User: How can a small helical binder cover an exposed hydrophobic patch while accommodating the acidic side chains around it? That is the problem at this site on a protein adenylyltransferase, and I have a 64-residue minibinder to start from.

Target: MELEKILETIRRIKPTLEKRYKVKSLALFGSYVRGEQKKTSDVDILVEFSEDADLFDLIALEEFLTEKLGIKVDVVPKNALRSELRESVFREAIKV

Starting binder: SNLDPREQLDQVVRDYGLPPHFQELIEMKRRALDKLIAEFGEVEGLVQAFLRMFERQIEKLKRY

Computed backbone of the complex, before any changes:
Amino acid sequence: MELEKILETIRRIKPTLEKRYKVKSLALFGSYVRGEQKKTSDVDILVEFSEDADLFDLIALEEFLTEKLGIKVDVVPKNALRSELRESVFREAIKV
Amino acid sequence: SNLDPREQLDQVVRDYGLPPHFQELIEMKRRALDKLIAEFGEVEGLVQAFLRMFERQIEKLKRY
């Protein structure tokens, strides 16, 4: 699946993500954005959650996105990103 | 096990000096565990499954 198809799919379901999984915002980053993805590459998604979100919201979101995309999704809470990665990730990230 | 999930997290925080935003992930885990216990009680099998799920998330997020 190509980057444009991934973005299109996420944009279509974004209202569901906001309503059911406590998502405030999302952005794609990583190998799919850089055009470096391999067949085994995960889709990396940076997520800002609502303040009352819990671990079940994170895991359920990850499973839902994996199902919708047919590609393993790694959900990374925006505030859990390592400081050494922040500048490069924020630079490449594509907000959905 | 009598190794409380909160004790495991406290040890990781002390040893590693985790950044403040890892504290937010710990709070997300605490809220989820509280909900699980409130709904079903302290069922050992469910708590252990929850702990394995949390450990998997921590291990994954270390890459990021």

Expert: The binder's second and third helices lie over target Leu55, Phe56, Leu58 and Ile59, near the carboxylates of Asp54, Glu62 and Asp74. Every structure and outcome here is a computed prediction, with no laboratory measurement behind it. Each step mutates the best design so far and is compared with it.

User: What does p.Gln57Leu do in the third helix?

Expert: It gives a large predicted gain and is carried forward. Glutamine rests against target Ile59, whereas leucine reaches Leu55 and Leu58. Binder Leu25 also picks up target Pro77 and Ala80. A hydrocarbon side chain probably suits this patch better than an amide, which is costly to strip of water.

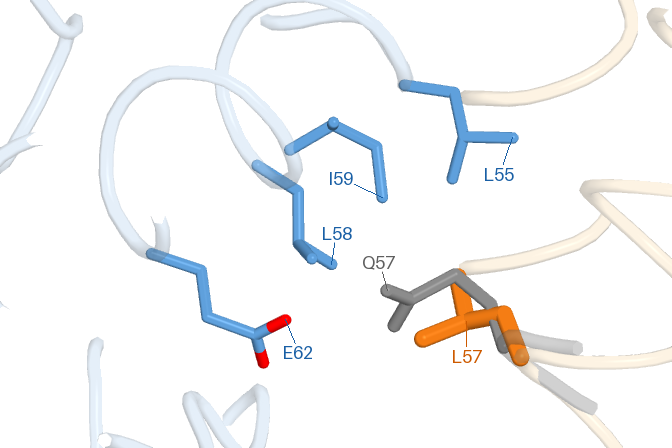
Binder p.Gln57Leu, with the old side chain gray, the new one orange, and target Leu55, Leu58, Ile59 and Glu62 blue. These views use one predicted model apiece and draw its polar contacts as dashes; only those that persist from model to model count as bonds in the text.

User: And p.Glu24Asn + p.Lys35Leu, in the second helix?

Expert: The pair scores far below the best design so far and is dropped. Binder Glu24 only grazes the target around Asn79, while Lys35 forms a salt bridge with target Asp54. Leucine cannot pair with that charge, a plausible cost, but the mutant has no reliably modelled placement and neither mutation is isolated.

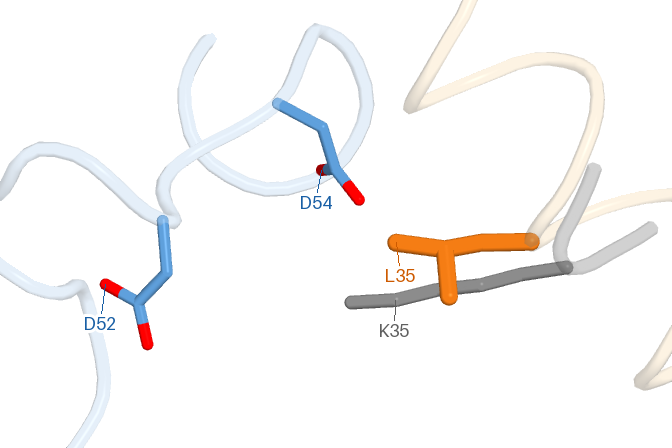
Binder p.Lys35Leu beside target Asp52 and Asp54.

User: How does p.His21Leu + p.Met28Phe fare on the same helix?

Expert: It is predicted to impair binding severely. Binder His21 touches target Ala80, Leu81 and Arg82, and binder Met28 nestles among target Phe49, Ala53, Asp54, Leu55 and Leu58. A rigid ring may not fit where flexible methionine does, though the mutant complex is too uncertain to show this, and Leu21 could contribute.

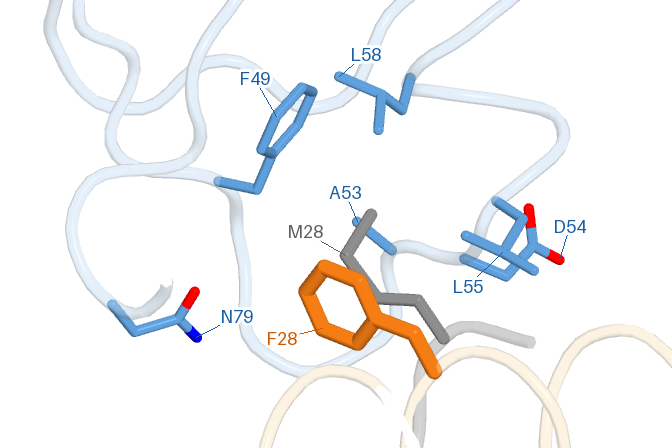
Binder p.Met28Phe among target Phe49, Ala53, Asp54, Leu55 and Leu58.

User: What about p.Lys29Ala + p.Ala32Gly, midway along that helix?

Expert: This step is predicted to improve binding, and both mutations stay. Binder Lys29 leans on target Leu55, and binder Ala32 on target Asp54, Leu55 and Phe56; their replacements merely brush those residues. Hydrogen bonds appear from binder His21 to the target's Ala80 backbone and from binder Glu24 to target Asn79. Smaller side chains may let the helix settle better, but neither mutation can be credited alone.

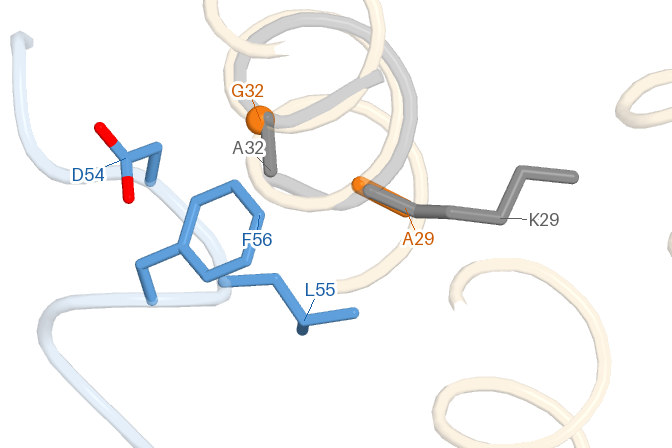
Binder p.Lys29Ala + p.Ala32Gly opposite target Asp54, Leu55 and Phe56.

User: What comes of p.His21Ile + p.Lys60Asn, one on each contacting helix?

Expert: A predicted loss. Binder Ile21 touches target Arg82 and Arg86 but lacks histidine's hydrogen bond to Ala80. Binder Asn60 hydrogen-bonds to target Asp74, where lysine has salt bridges to both Glu62 and Asp74. Either sacrifice could explain the result.

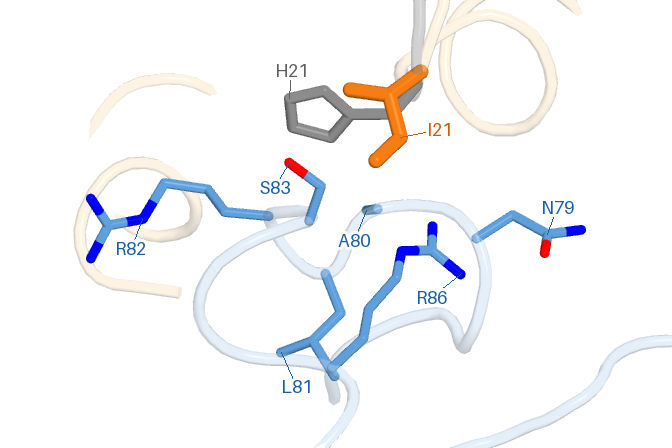
Binder p.His21Ile near target Ala80, Leu81, Arg82 and Arg86.

User: Does p.Arg63Lys, at the end of the third helix, change anything?

Expert: It scores about level, so arginine stays. Arginine forms salt bridges with target Asp42 and Asp74, and its backbone hydrogen-bonds to Arg82. Lysine only skims target Arg82 and Leu85. The contacts do not explain why this costs so little.

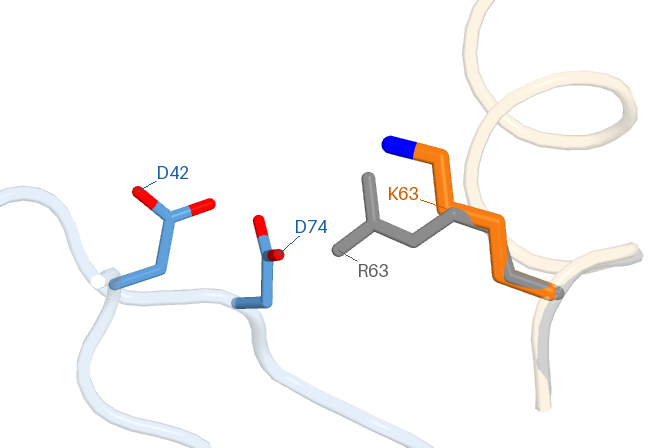
Binder p.Arg63Lys with target Asp42 and Asp74.

User: And p.Phe22Ile, early in the second helix?

Expert: That brings a large predicted loss. Phenylalanine lies against target Ala80, while isoleucine finds no lasting contact. Binder His21 also loses its hydrogen bond to target Ala80, and binder Leu61 leaves target Pro77. The ring may help seat this end of the binder in a way a shorter side chain cannot.

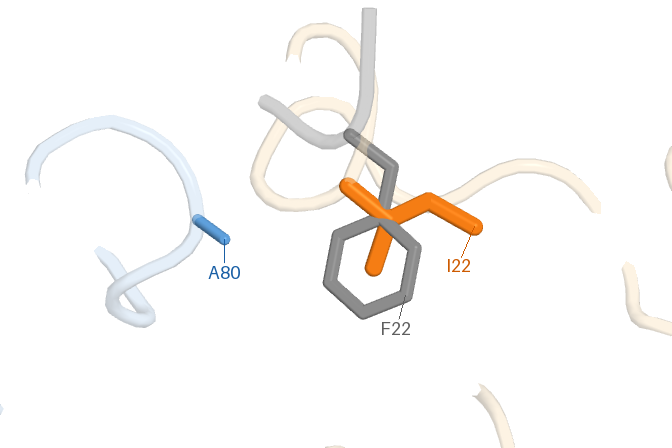
Binder p.Phe22Ile next to target Ala80.

User: What happens nearby with p.Glu24Asp?

Expert: Predicted binding is essentially unchanged, and Glu24 is retained. Both acids hydrogen-bond to target Asn79, which probably explains why the shorter one is tolerated, although binder Leu57 loses touch with target Ile59.

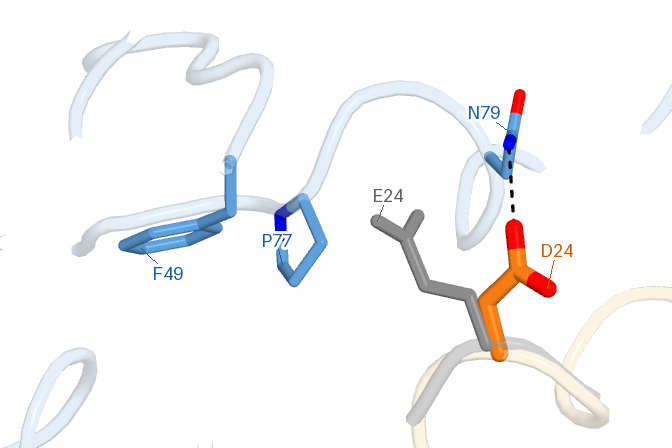
Binder p.Glu24Asp alongside target Phe49, Pro77 and Asn79.

User: How about p.Asp4Pro + p.Arg14Glu?

Expert: The pair scores on a par with the best design so far and is not adopted. Binder position 4 is in the opening loop and position 14 in the first helix. Neither engages the target steadily before or after, so a stiffer backbone and a reversed charge seem to matter little there.

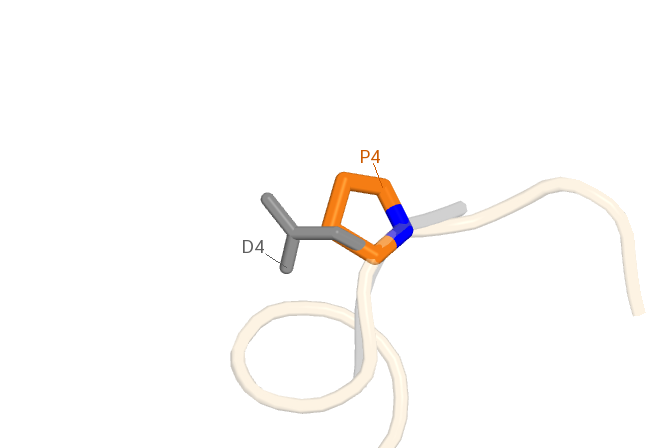
Binder p.Asp4Pro, with no target residue close enough to draw.

User: What is the result of p.Met28Gly + p.Lys62His?

Expert: The predicted loss is large. Binder Gly28 keeps the backbone hydrogen bond with target Leu55 but gives up all of methionine's packing, including that against Phe49 and Leu58. Binder position 62, in the third helix, hardly reaches target Arg82 with either residue. The vacated space at 28 is the likelier cause, though this step does not separate the two.

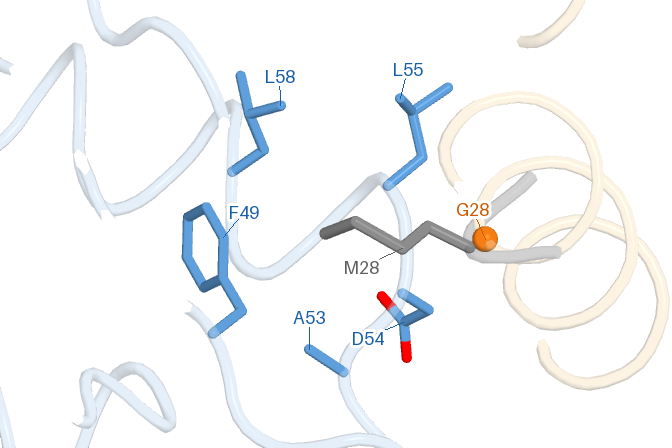
Binder p.Met28Gly amid target Phe49, Ala53, Asp54, Leu55 and Leu58.

User: Back in the third helix, what does p.Leu57Tyr do?

Expert: It makes no appreciable predicted difference, so leucine remains. Leucine now covers target Leu55, Leu58 and Ile59; tyrosine trades Leu55 for packing and a hydrogen bond with Glu62. Its ring presumably supplies enough nonpolar surface, while losses elsewhere, such as binder Met28's contact with target Leu58, may offset the new bond.

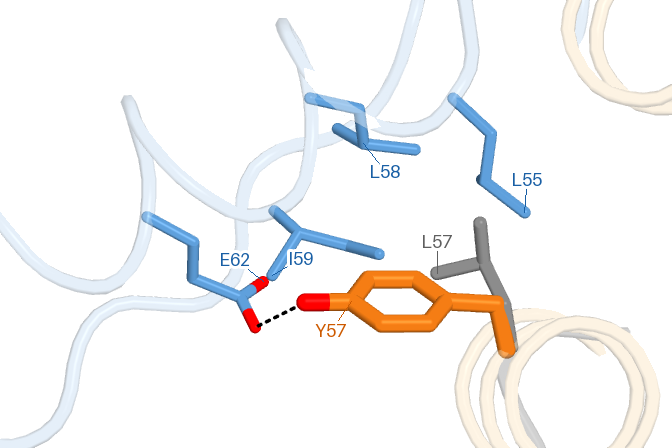
Binder p.Leu57Tyr facing target Leu55, Leu58, Ile59 and Glu62.

User: And p.Arg63Glu + p.Tyr64Asp, at the C-terminus?

Expert: Together they are predicted to impair binding greatly. Binder Glu63 has no stable contact to replace arginine's salt bridges. Binder Tyr64 lies against target Phe29, Asp44 and Val76 and hydrogen-bonds to Asp44 and Asp74, whereas aspartate just brushes Arg82 and Leu85. Repulsion from the target's aspartates probably compounds the loss of the ring.

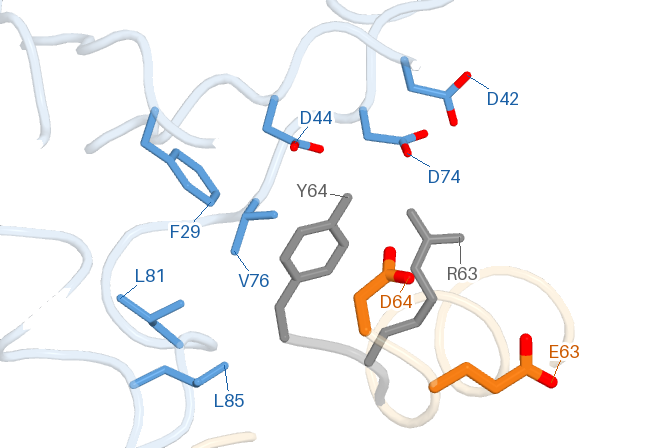
Binder p.Arg63Glu + p.Tyr64Asp near target Phe29, Asp42, Asp44, Asp74 and Val76.

User: How does p.Gly32Ser compare, in the second helix?

Expert: It comes out roughly even, and glycine is kept. Serine turns glycine's faint contacts into packing against target Asp54 and Phe56, with hydrogen bonds to Asp54 and the backbone of Leu55 and Phe56. Meanwhile binder Met53 leaves target Phe56 and binder Arg63 loses its bridge to target Asp42, so the changes may cancel.

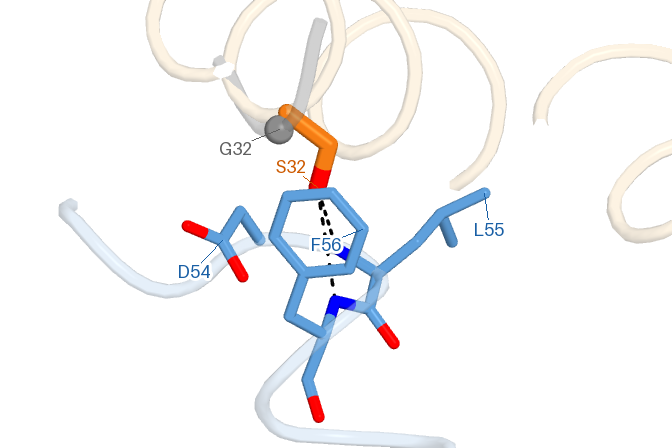
Binder p.Gly32Ser beside target Asp54, Leu55 and Phe56.

User: What about p.Asp4Ser + p.Ile37Leu?

Expert: The prediction hardly moves, and neither is carried forward. Binder position 4 in the loop and position 37 in the second helix have no persistent target contact in either version, consistent with their tolerating these swaps.

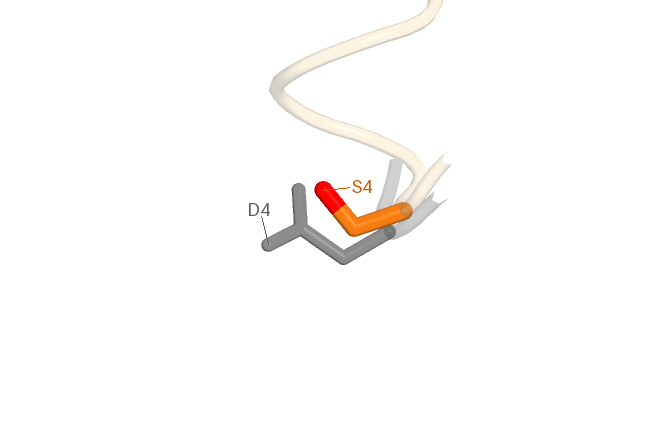
Binder p.Asp4Ser, with no target residue near enough to show.

User: What does p.Tyr64Gln do at the terminus?

Expert: It scores below the best design so far. Glutamine still touches target Val76 but loses tyrosine's contact with Phe29 and its hydrogen bonds to Asp44, Asp74 and the Arg82 backbone. Binder Arg63's salt bridges disappear too, suggesting that tyrosine helps hold its neighbour in place.

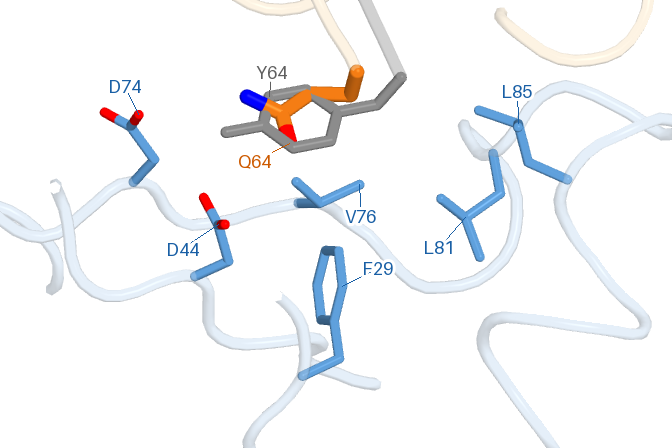
Binder p.Tyr64Gln with target Phe29, Asp44, Asp74 and Val76.

User: And p.Gly32Ile, in the second helix?

Expert: A steep predicted loss follows. Isoleucine presses on target Asp54 and Phe56, which glycine scarcely meets, but binder Arg31 loses its packing against target Asp52 and Asp54, and binder Phe50 leaves target Phe56. Since glycine, alanine and serine are all accommodated, the branched bulk probably pushes the surrounding contacts apart.

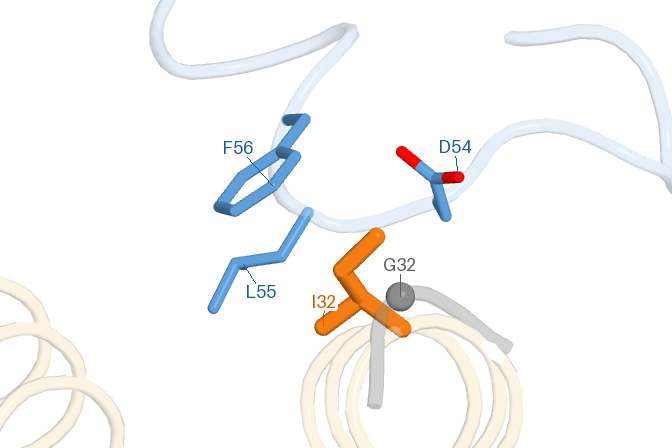
Binder p.Gly32Ile opposite target Asp54, Leu55 and Phe56.

User: How does p.Phe22Asp + p.Leu61Phe turn out?

Expert: It is predicted to impair binding. In the third helix, binder Phe61 adds target Leu58 and Val75 to leucine's contacts with Val76 and Pro77. However, binder Asp22 loses phenylalanine's hold on target Ala80, and binder His21 lets go of target Ala80 and Arg82. Removing the ring at 22 may again be responsible; the effect of Phe61 alone is unknown.

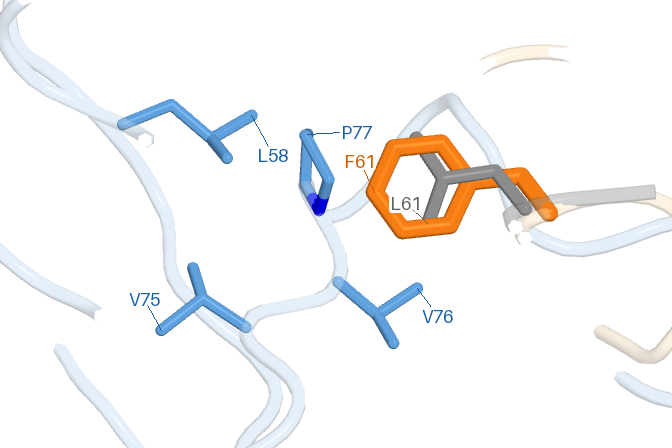
Binder p.Leu61Phe near target Leu58, Val75, Val76 and Pro77.

User: Which variant ranks highest overall?

Expert: The one carrying p.Lys29Ala + p.Ala32Gly + p.Gln57Leu, which scores far above the start and has a confidently predicted interface.

Final binder: SNLDPREQLDQVVRDYGLPPHFQELIEMARRGLDKLIAEFGEVEGLVQAFLRMFERLIEKLKRY

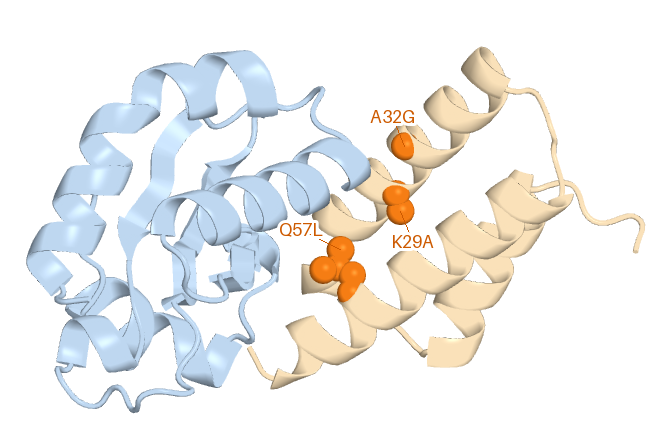
The whole final complex, target pale blue and binder pale orange, with p.Lys29Ala + p.Ala32Gly + p.Gln57Leu marked as orange spheres.

User: So what does this target want from a binder?

Expert: The predictions favor a nonpolar centre over target Leu55, Phe56, Leu58 and Ile59. On the binder, that means leucine or tyrosine at 57, supported by Leu36, Phe50, Met53 and Phe54. Methionine appears to suit 28, though its replacements come only in pairs. They also favor a small residue at 32, glycine or serine, alongside Ala29.

Around that centre, they favor binder Phe22 and His21 against target Ala80, and binder Tyr64, whose ring and hydroxyl serve a mixed hydrophobic and acidic surface. Either acid at binder position 24 can reach target Asn79. Binder Lys35 and Lys60 complement the target's carboxylates, although that evidence also comes from paired mutations, and 63 accepts arginine or lysine.

The changes to avoid are branched bulk at 32, glutamine at 57, removal of the rings at 22 or 64, and an acidic pair at the C-terminus. Extra contacts at one position need not improve predicted binding when others are lost elsewhere.